The target is an OmpR/PhoB-type domain-containing protein from Dictyobacter vulcani, and the sequence used may cover only one of its domains.

Target sequence: MITHMPLHTARNTDFTYAGLHITMNETWQKFLFNGCTIPLTPTEYRLCVAFFQQYLSENKKPIMHHDTWIMLSYINTTKLQMRIGLASKQLLRKHISNTNGKLAPFALQIKTFEQGYILLINTPQES

The site combined a long loop rich in charged and polar residues with a neighbouring patch of hydrophobic strand residues. The binder was a 65-residue minibinder.

Starting design: ALEELRELFASTPEDRIDVERARELLIRYAAENYLPDTAGVIERFARSFSRRSVLRTAASVLEAN

In silico complex, binder last:
């Protein structure tokens, strides 16, 4: 007999980086940054999951400290399109732009690099 | 690569560190510790980084380990 699976089995992945506490809630497709919910569309949520899961799949902290930012993760365009289920590069750029508007208050940005995109965190820098 | 970075920084004042040695150690560290796509991006950034960025990155790697 197939038992009814609990609809409230929340899958939260929590981590902290650079003073920013991030929670990914799979059940409701939500992100929280320092406890603040970001209202993401389903595609924007999948974009964030793709980059943060890529970051979490690395066992080590990001090592690239540019003068004004730190790279958290990189995903090439084809792999990103497959992960989020999006065939149109033009639509991908649009969703990334919209996502960046929502990530900006937390100093996060998805930026084009070579044949893909990097998720970065801006660090206002003093040496 | 991590142990070699550690020795480089322990044995040499920062202003005399051979930045090209540090750069190559960072590239090897990335290849050893990150997935191939990530390691490749890190290599290309490291090859273009200034002395300041290389040494900051190396110090951060050592601090994280």
């Amino acid at each position: 007999m197939i038992t009814h699976m609990p609809l409230h089995t929340a899958r939260n992945t929590d981590f902290t980086y650079a003073g920013l506490h991030i929670t990914m809630n799979e059940t409701w497709q939500k992100f929280l940054f320092n406890g603040c919910t970001i209202p993401l569309t389903p595609t924007e949520y999948r974009l964030c999951v793709a980059f943060f899961q890529q970051y979490l799949s690395e066992n080590k902290k990001p090592i690239m400290h540019h003068d004004t930012w730190i790279m958290l993760s990189y995903i090439n365009t084809t792999k990103l399109q497959m992960r989020i289920g999006l065939a149109s590069k033009q639509l991908l750029r649009k969703h990334i732009s919209n996502t960046n508007g929502k990530l900006a208050p937390f100093a996060l940005q998805i930026k084009t690099f070579e044949q893909g995109y990097i998720l970065l965190i801006n660090t206002p820098q003093e040496s | 690569a991590l142990e070699e970075l550690r020795e480089l920084f322990a044995s040499t004042p920062e202003d005399r560190i051979d930045v090209e040695r540090a750069r190559e150690l960072l590239i090897r560290y990335a290849a050893e510790n990150y997935l191939p796509d990530t390691a490749g991006v890190i290599e290309r950034f490291a090859r273009s980084f200034s002395r300041r960025s290389v040494l900051r990155t190396a110090a951060s790697v050592l601090e994280a380990n």

Nothing here was measured: every structure and every outcome is a computed prediction.

In the starting model, the binder's third helix laid V41, I42 and F45 across a target surface that included M64, W69, M71, Y74 and F113. Binder D37 and R44 formed salt bridges with target K79 and E114. The binder loop before this helix met target E58, while the fourth helix ran along target H65 and D67. Each step was made on the current lead, the best design up to that point.

## Step 1: V41Y

Carrying V41Y, the binder was predicted to interact with the target more weakly than the starting design did. The valine had sat against target M71, Y74 and F113. The tyrosine variant could not be placed with confidence, so its contacts are unknown, but a large ring may not have fitted the space. V41 stayed.

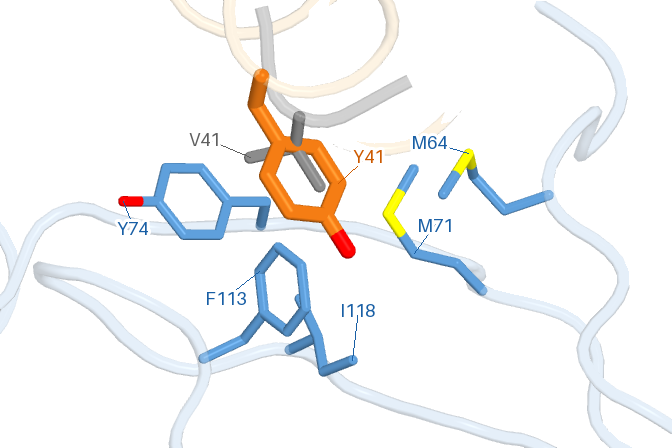
V41Y beside target M71, Y74 and F113, with the old side chain in gray, the new one in orange and target residues in blue. The close-ups each come from a single predicted structure, whose polar contacts are dashed; the text goes by what most predictions agree on, which may be fewer bonds.

## Step 2: D37S/V41S/R44K

D37S/V41S/R44K decreased the binder's predicted affinity, and no reliable complex emerged. Binder D37 and R44 had paired with target K79 and E114, and V41 had supplied hydrophobic contact between them. Serine offers neither a charge nor much nonpolar surface, and lysine has less reach than arginine. Any of the three could have contributed, and all were dropped.

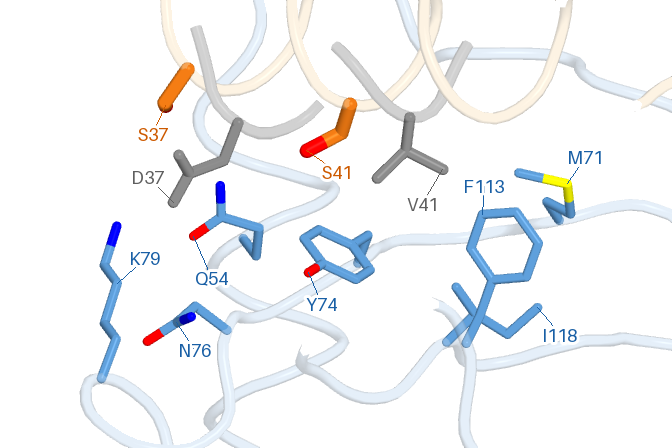
V41S and D37S near target M71, Y74, K79 and F113.

## Step 3: S53G

The modelled interface for S53G was likely worse than that of the current lead. Binder S53, in the fourth helix, had hydrogen-bonded to target D67. Glycine removes that hydroxyl and tends to loosen helices, either of which might explain why the binding mode became uncertain. The serine was kept.

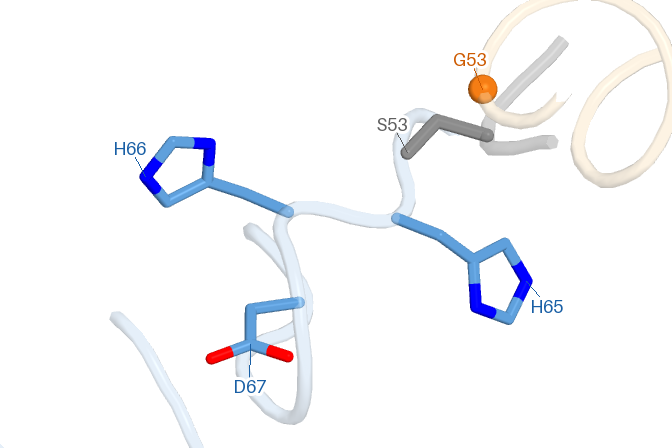
S53G with target H65, H66 and D67.

## Step 4: L35H/A46V/R52Y

With L35H/A46V/R52Y, the computed interaction was weaker, and the binder's placement was unresolved. Binder L35 had rested on target E58 and made a backbone hydrogen bond to it. Binder A46 had only grazed target M64, as R52 had grazed D67 and the target's C-terminal end. The loss could not be assigned to any one mutation, and none was retained.

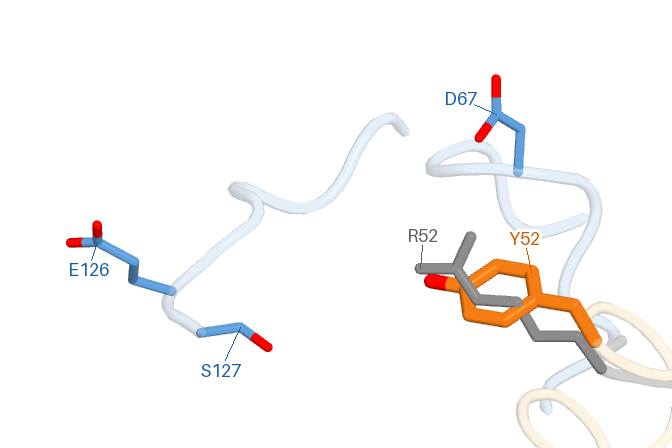
R52Y near target D67, E126 and S127.

## Step 5: Y29F

Y29F lowered predicted affinity. Binder Y29, in the second helix, had made no persistent contact with the target, and the variant gave no dependable model of the complex. The contacts therefore did not explain why losing this hydroxyl mattered. Y29 remained.

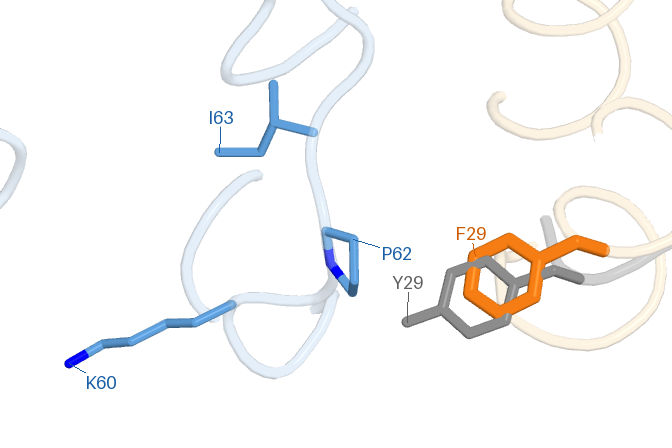
Y29F with target K60, P62 and I63.

## Step 6: L35E

The predicted interface for L35E was likely better than that of the current lead. In place of leucine's contacts with target E58, the glutamate hydrogen-bonded to target Q54 and formed a salt bridge with K79. Binder D37 also gained a hydrogen bond to target N76. The new charge lay close to the like charge of E58, but its polar partners apparently outweighed the repulsion. This design became the current lead.

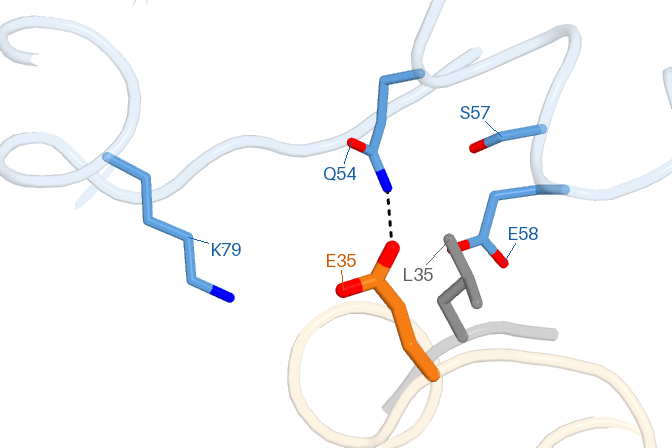
L35E among target Q54, S57, E58 and K79.

## Step 7: I42M

Carrying I42M, the binder formed a stronger modelled interaction. The isoleucine, in the third helix, had touched target I63 and M64, whereas the methionine touched only M64. Nearby, binder Y34 gained a hydrogen bond to the backbone of target P62, and binder E35 a backbone hydrogen bond to target E58. A flexible, unbranched side chain may have let this region settle more comfortably against the target loop. M42 was carried forward.

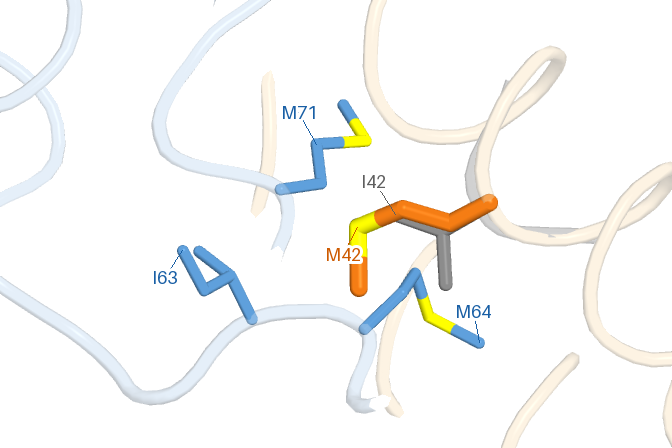
I42M against target I63, M64 and M71.

## Step 8: F45S

F45S sharply decreased predicted affinity. Binder F45 had reached target M64, W69, M71, F113 and I118, and serine exchanged all of that for a hydrogen bond to target H66. Binder F49 also lost target W69, binder S53 lost its bond to the backbone of target D67, and binder Y34 shifted along the target loop. A small polar residue probably left the hydrophobic patch poorly covered. The mutation was discarded.

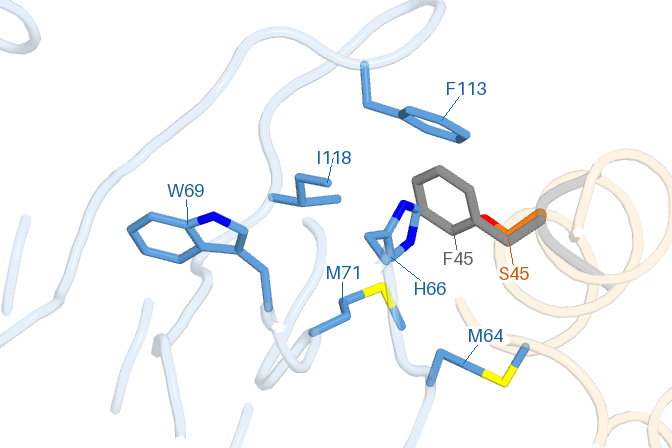
F45S with target M64, H66, W69, M71 and F113.

## Step 9: F45L

For F45L, the computed interface was likely better than that of the current lead. Leucine kept target M64, W69 and F113 but no longer reached M71 or I118. Binder Y34 and A64 also gave up interactions with target P62. The contacts alone did not explain the gain, though a smaller hydrophobic side chain may have fitted the patch with less strain. L45 joined the current lead.

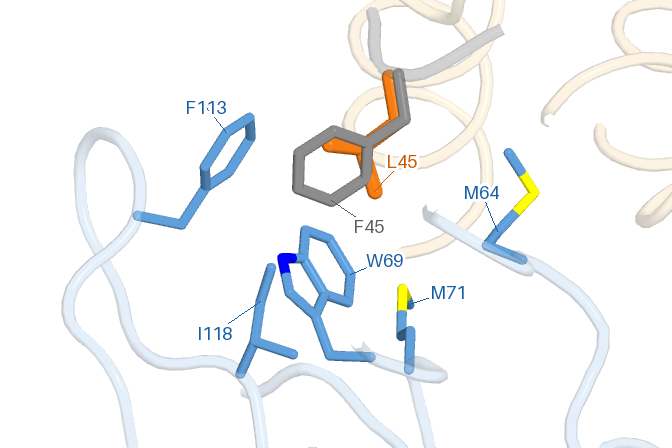
F45L against target M64, W69, M71, F113 and I118.

## Step 10: R52N

With R52N, the predicted interaction was weaker. Arginine and asparagine alike only brushed target D67, so the contacts offered no clear reason. The arginine may have provided longer-range attraction to that aspartate, or favored the fourth helix more than asparagine did. R52 was retained.

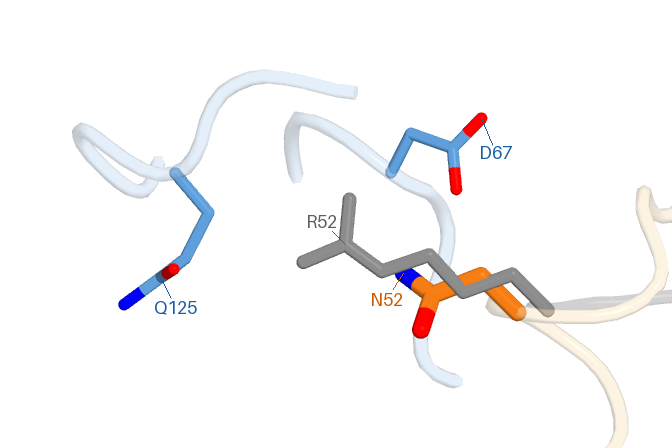
R52N near target D67 and Q125.

## Step 11: E35L/D37E/M42I

E35L/D37E/M42I reduced the binder's expected affinity. Binder L35 returned to target E58 and lacked the glutamate's hydrogen bond to Q54. Binder I42 touched only target M64, where the methionine in the current lead's model had also reached I63. Binder E37 preserved the aspartate's contacts with target Y74, N76 and K79. Undoing two earlier gains was a plausible cause, although the effect of D37E could not be separated out. The current lead was unchanged.

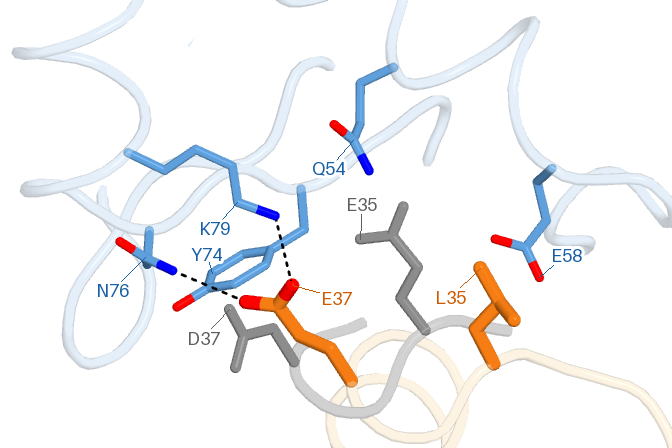
D37E and E35L with target Q54, E58, Y74, N76 and K79.

## Step 12: S53T

The modelled interface for S53T was much worse than that of the current lead. Serine had hydrogen-bonded to both the side chain and the backbone of target D67. Threonine kept only the side-chain bond, and binder F49 lost contact with target H65. The extra methyl group may have crowded the target loop or turned the hydroxyl. Together with the glycine result, this suggested a need for a hydroxyl with minimal bulk, and S53 stayed.

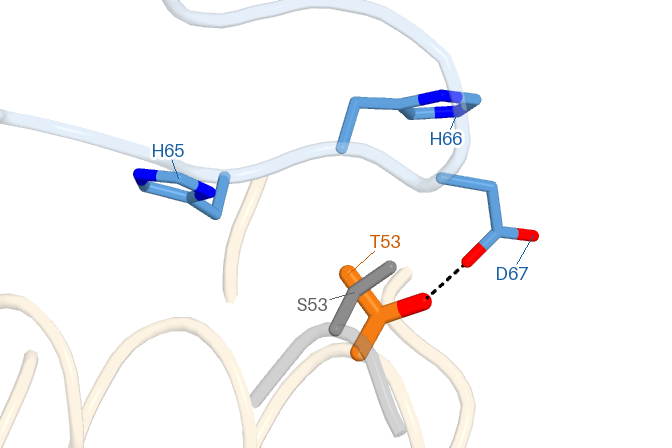
S53T beside target H65, H66 and D67.

## Step 13: L45Q/R52L/S53G

Carrying L45Q/R52L/S53G, the binder had a far weaker predicted interaction and no trustworthy placement. The set put a polar amide where leucine had met target M64, W69 and F113, removed the positive charge near target D67, and deleted the hydroxyl that bonded to it. S53G had already been unfavorable alone, but the share of each mutation here was unknown. All three were dropped.

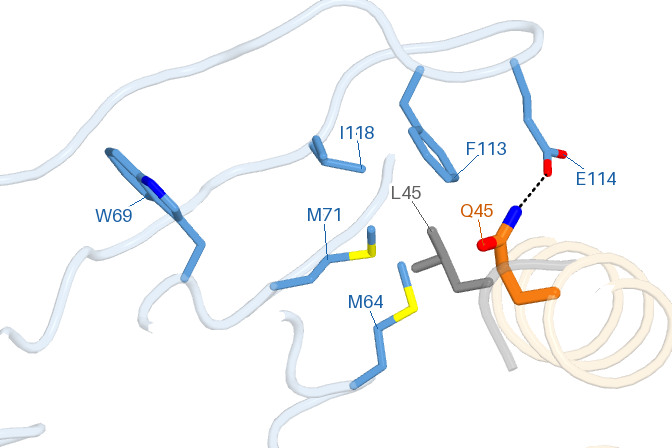
L45Q with target M64, W69, M71 and F113.

## Step 14: Y34F/D37E/N65D

Y34F/D37E/N65D increased predicted affinity. Binder Y34 had lain on target E58 and I63, while F34 spread along E58, K60, K61 and P62. Binder E37 kept the aspartate's interactions with target Y74, N76 and K79 and packed additionally against N76. At the binder's C-terminus, N65 had lacked a regular partner, but D65 formed a salt bridge with target K60, which binder N33 now touched as well. Closer engagement of the target loop may explain the gain, but no mutation could be credited alone. All three entered the current lead.

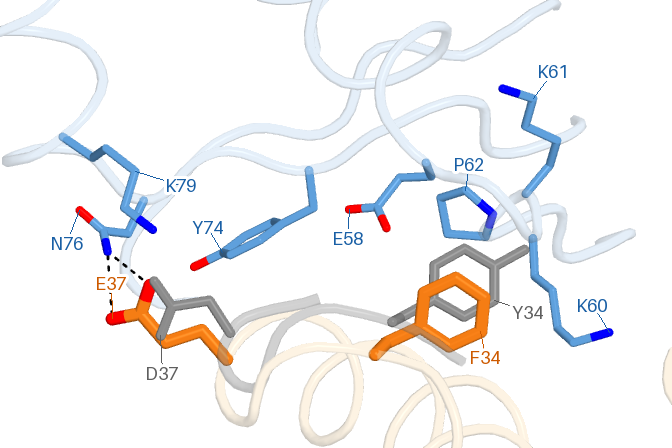
Y34F and D37E with target E58, K60, K61, P62, Y74, N76 and K79.

## Step 15: V41A

The computed interface for V41A was likely worse than that of the current lead. Alanine still touched target Y74 and F113, though with less surface to offer. Binder N33 and F34 lost target K60, and F34 moved from P62 to I63, while binder E35 gained hydrogen bonds to target Q54 and E58. As tyrosine had also been unfavorable, the position seemed to need an intermediate size. V41 was kept.

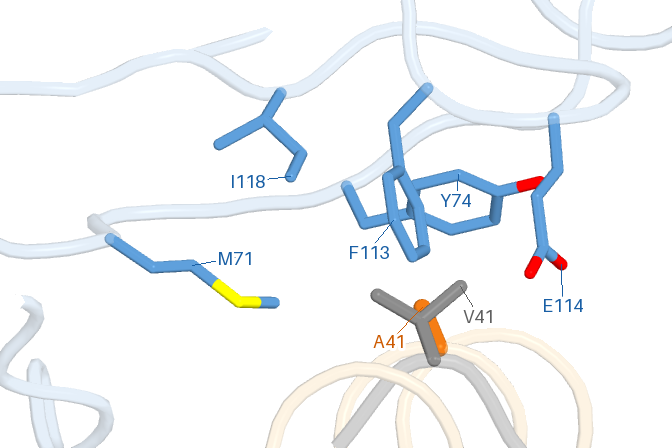
V41A near target M71, Y74, F113 and I118.

## Step 16: L45F

With L45F, the predicted interaction was much weaker. The restored ring reached target M71 and I118 but lost W69, and binder V41 picked up M71. Meanwhile binder S50 lost its hydrogen bond to target D67, and binder S53 lost contact with target H66. The larger side chain may have shifted the binder away from this end of the target loop. Leucine had now been preferred to phenylalanine in two backgrounds, and it stayed.

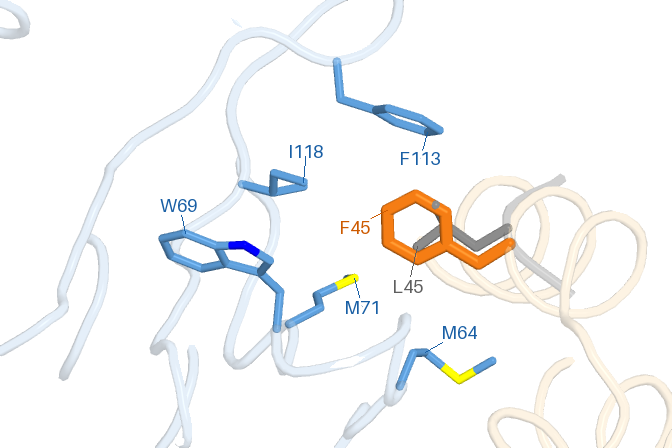
L45F against target M64, W69, M71, F113 and I118.

## Step 17: M42R

M42R greatly decreased modelled affinity. Methionine had nestled against target P62 and M64. Arginine kept M64 and hydrogen-bonded to the backbone of P62, but binder N33 and F34 lost target K60, and F34 also lost P62. New contacts from binder Y29, L45 and R52 evidently did not compensate. A bulky positive group probably suited this nonpolar spot poorly, especially with target K60 and K61 nearby in the loop. M42 remained.

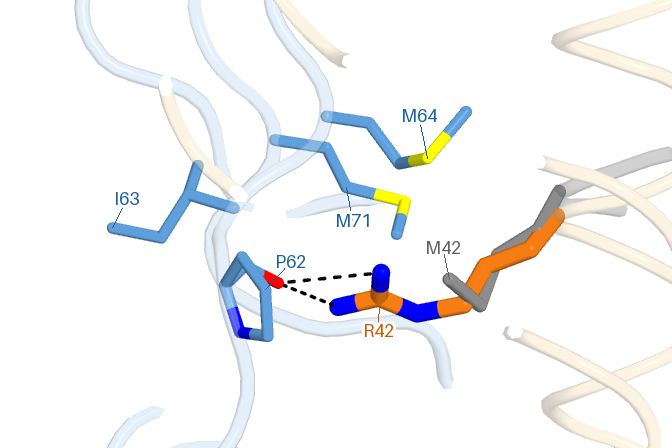
M42R with target P62, I63, M64 and M71.

## Step 18: E37Q

The predicted interface for E37Q was about equal to that of the current lead. Glutamine kept the hydrogen bond and packing with target N76, but lost the contact with Y74 and the salt bridge to K79. That salt bridge therefore seemed dispensable here, perhaps because binder E35 could also pair with K79. With no clear gain, E37 was retained.

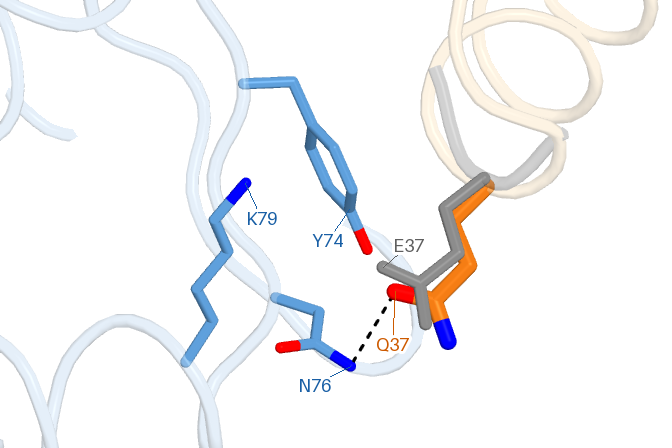
E37Q beside target Y74, N76 and K79.

## The resulting design

The best design overall came from step 14 and differed from the start by Y34F/L35E/D37E/I42M/F45L/N65D. It was predicted to be far better than the starting design, with a confidently modelled interface.

Final design: ALEELRELFASTPEDRIDVERARELLIRYAAENFEPETAGVMERLARSFSRRSVLRTAASVLEAD

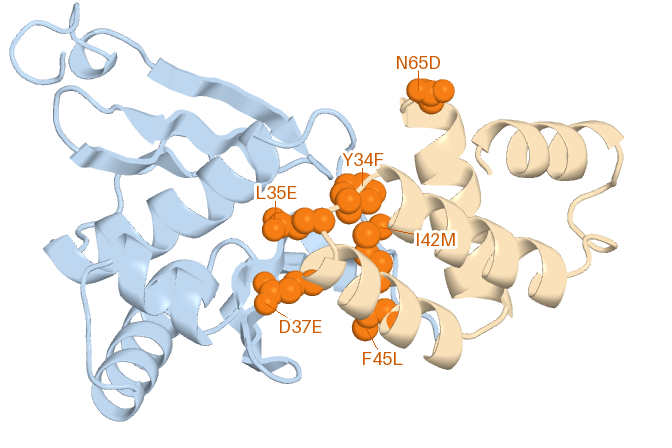
The whole final complex, with the target in pale blue, the binder in pale orange and the side chains that differ from the start as orange spheres.

## What this target wants

The predictions favored a hydrophobic centre of moderate size on the binder's third helix: L45 against target M64, W69 and F113, V41 against Y74 and F113, and flexible M42 against P62 and M64. They disfavored phenylalanine or serine at binder position 45, tyrosine or alanine at 41, and arginine at 42. Reaching more target residues did not reliably help.

At one end of the target loop, the predictions favored binder S53, whose small hydroxyl side chain bonded to target D67 and could be replaced by neither glycine nor threonine. Binder F49, S50, T57 and S60 added contacts along target M64 to D67, but were never varied.

On the other side, the models preferred glutamate at binder position 35, near target Q54 and K79. Binder position 37 accepted glutamate or glutamine, both bonding to target N76. Binder F34 along target E58 to P62 and binder D65 opposite target K60 were favored only as a set with E37. The salt bridge from binder R44 to target E114 persisted, but was never tested alone. The predictions also favored keeping binder Y29 and R52, where substitutions were costly despite little direct contact at the time.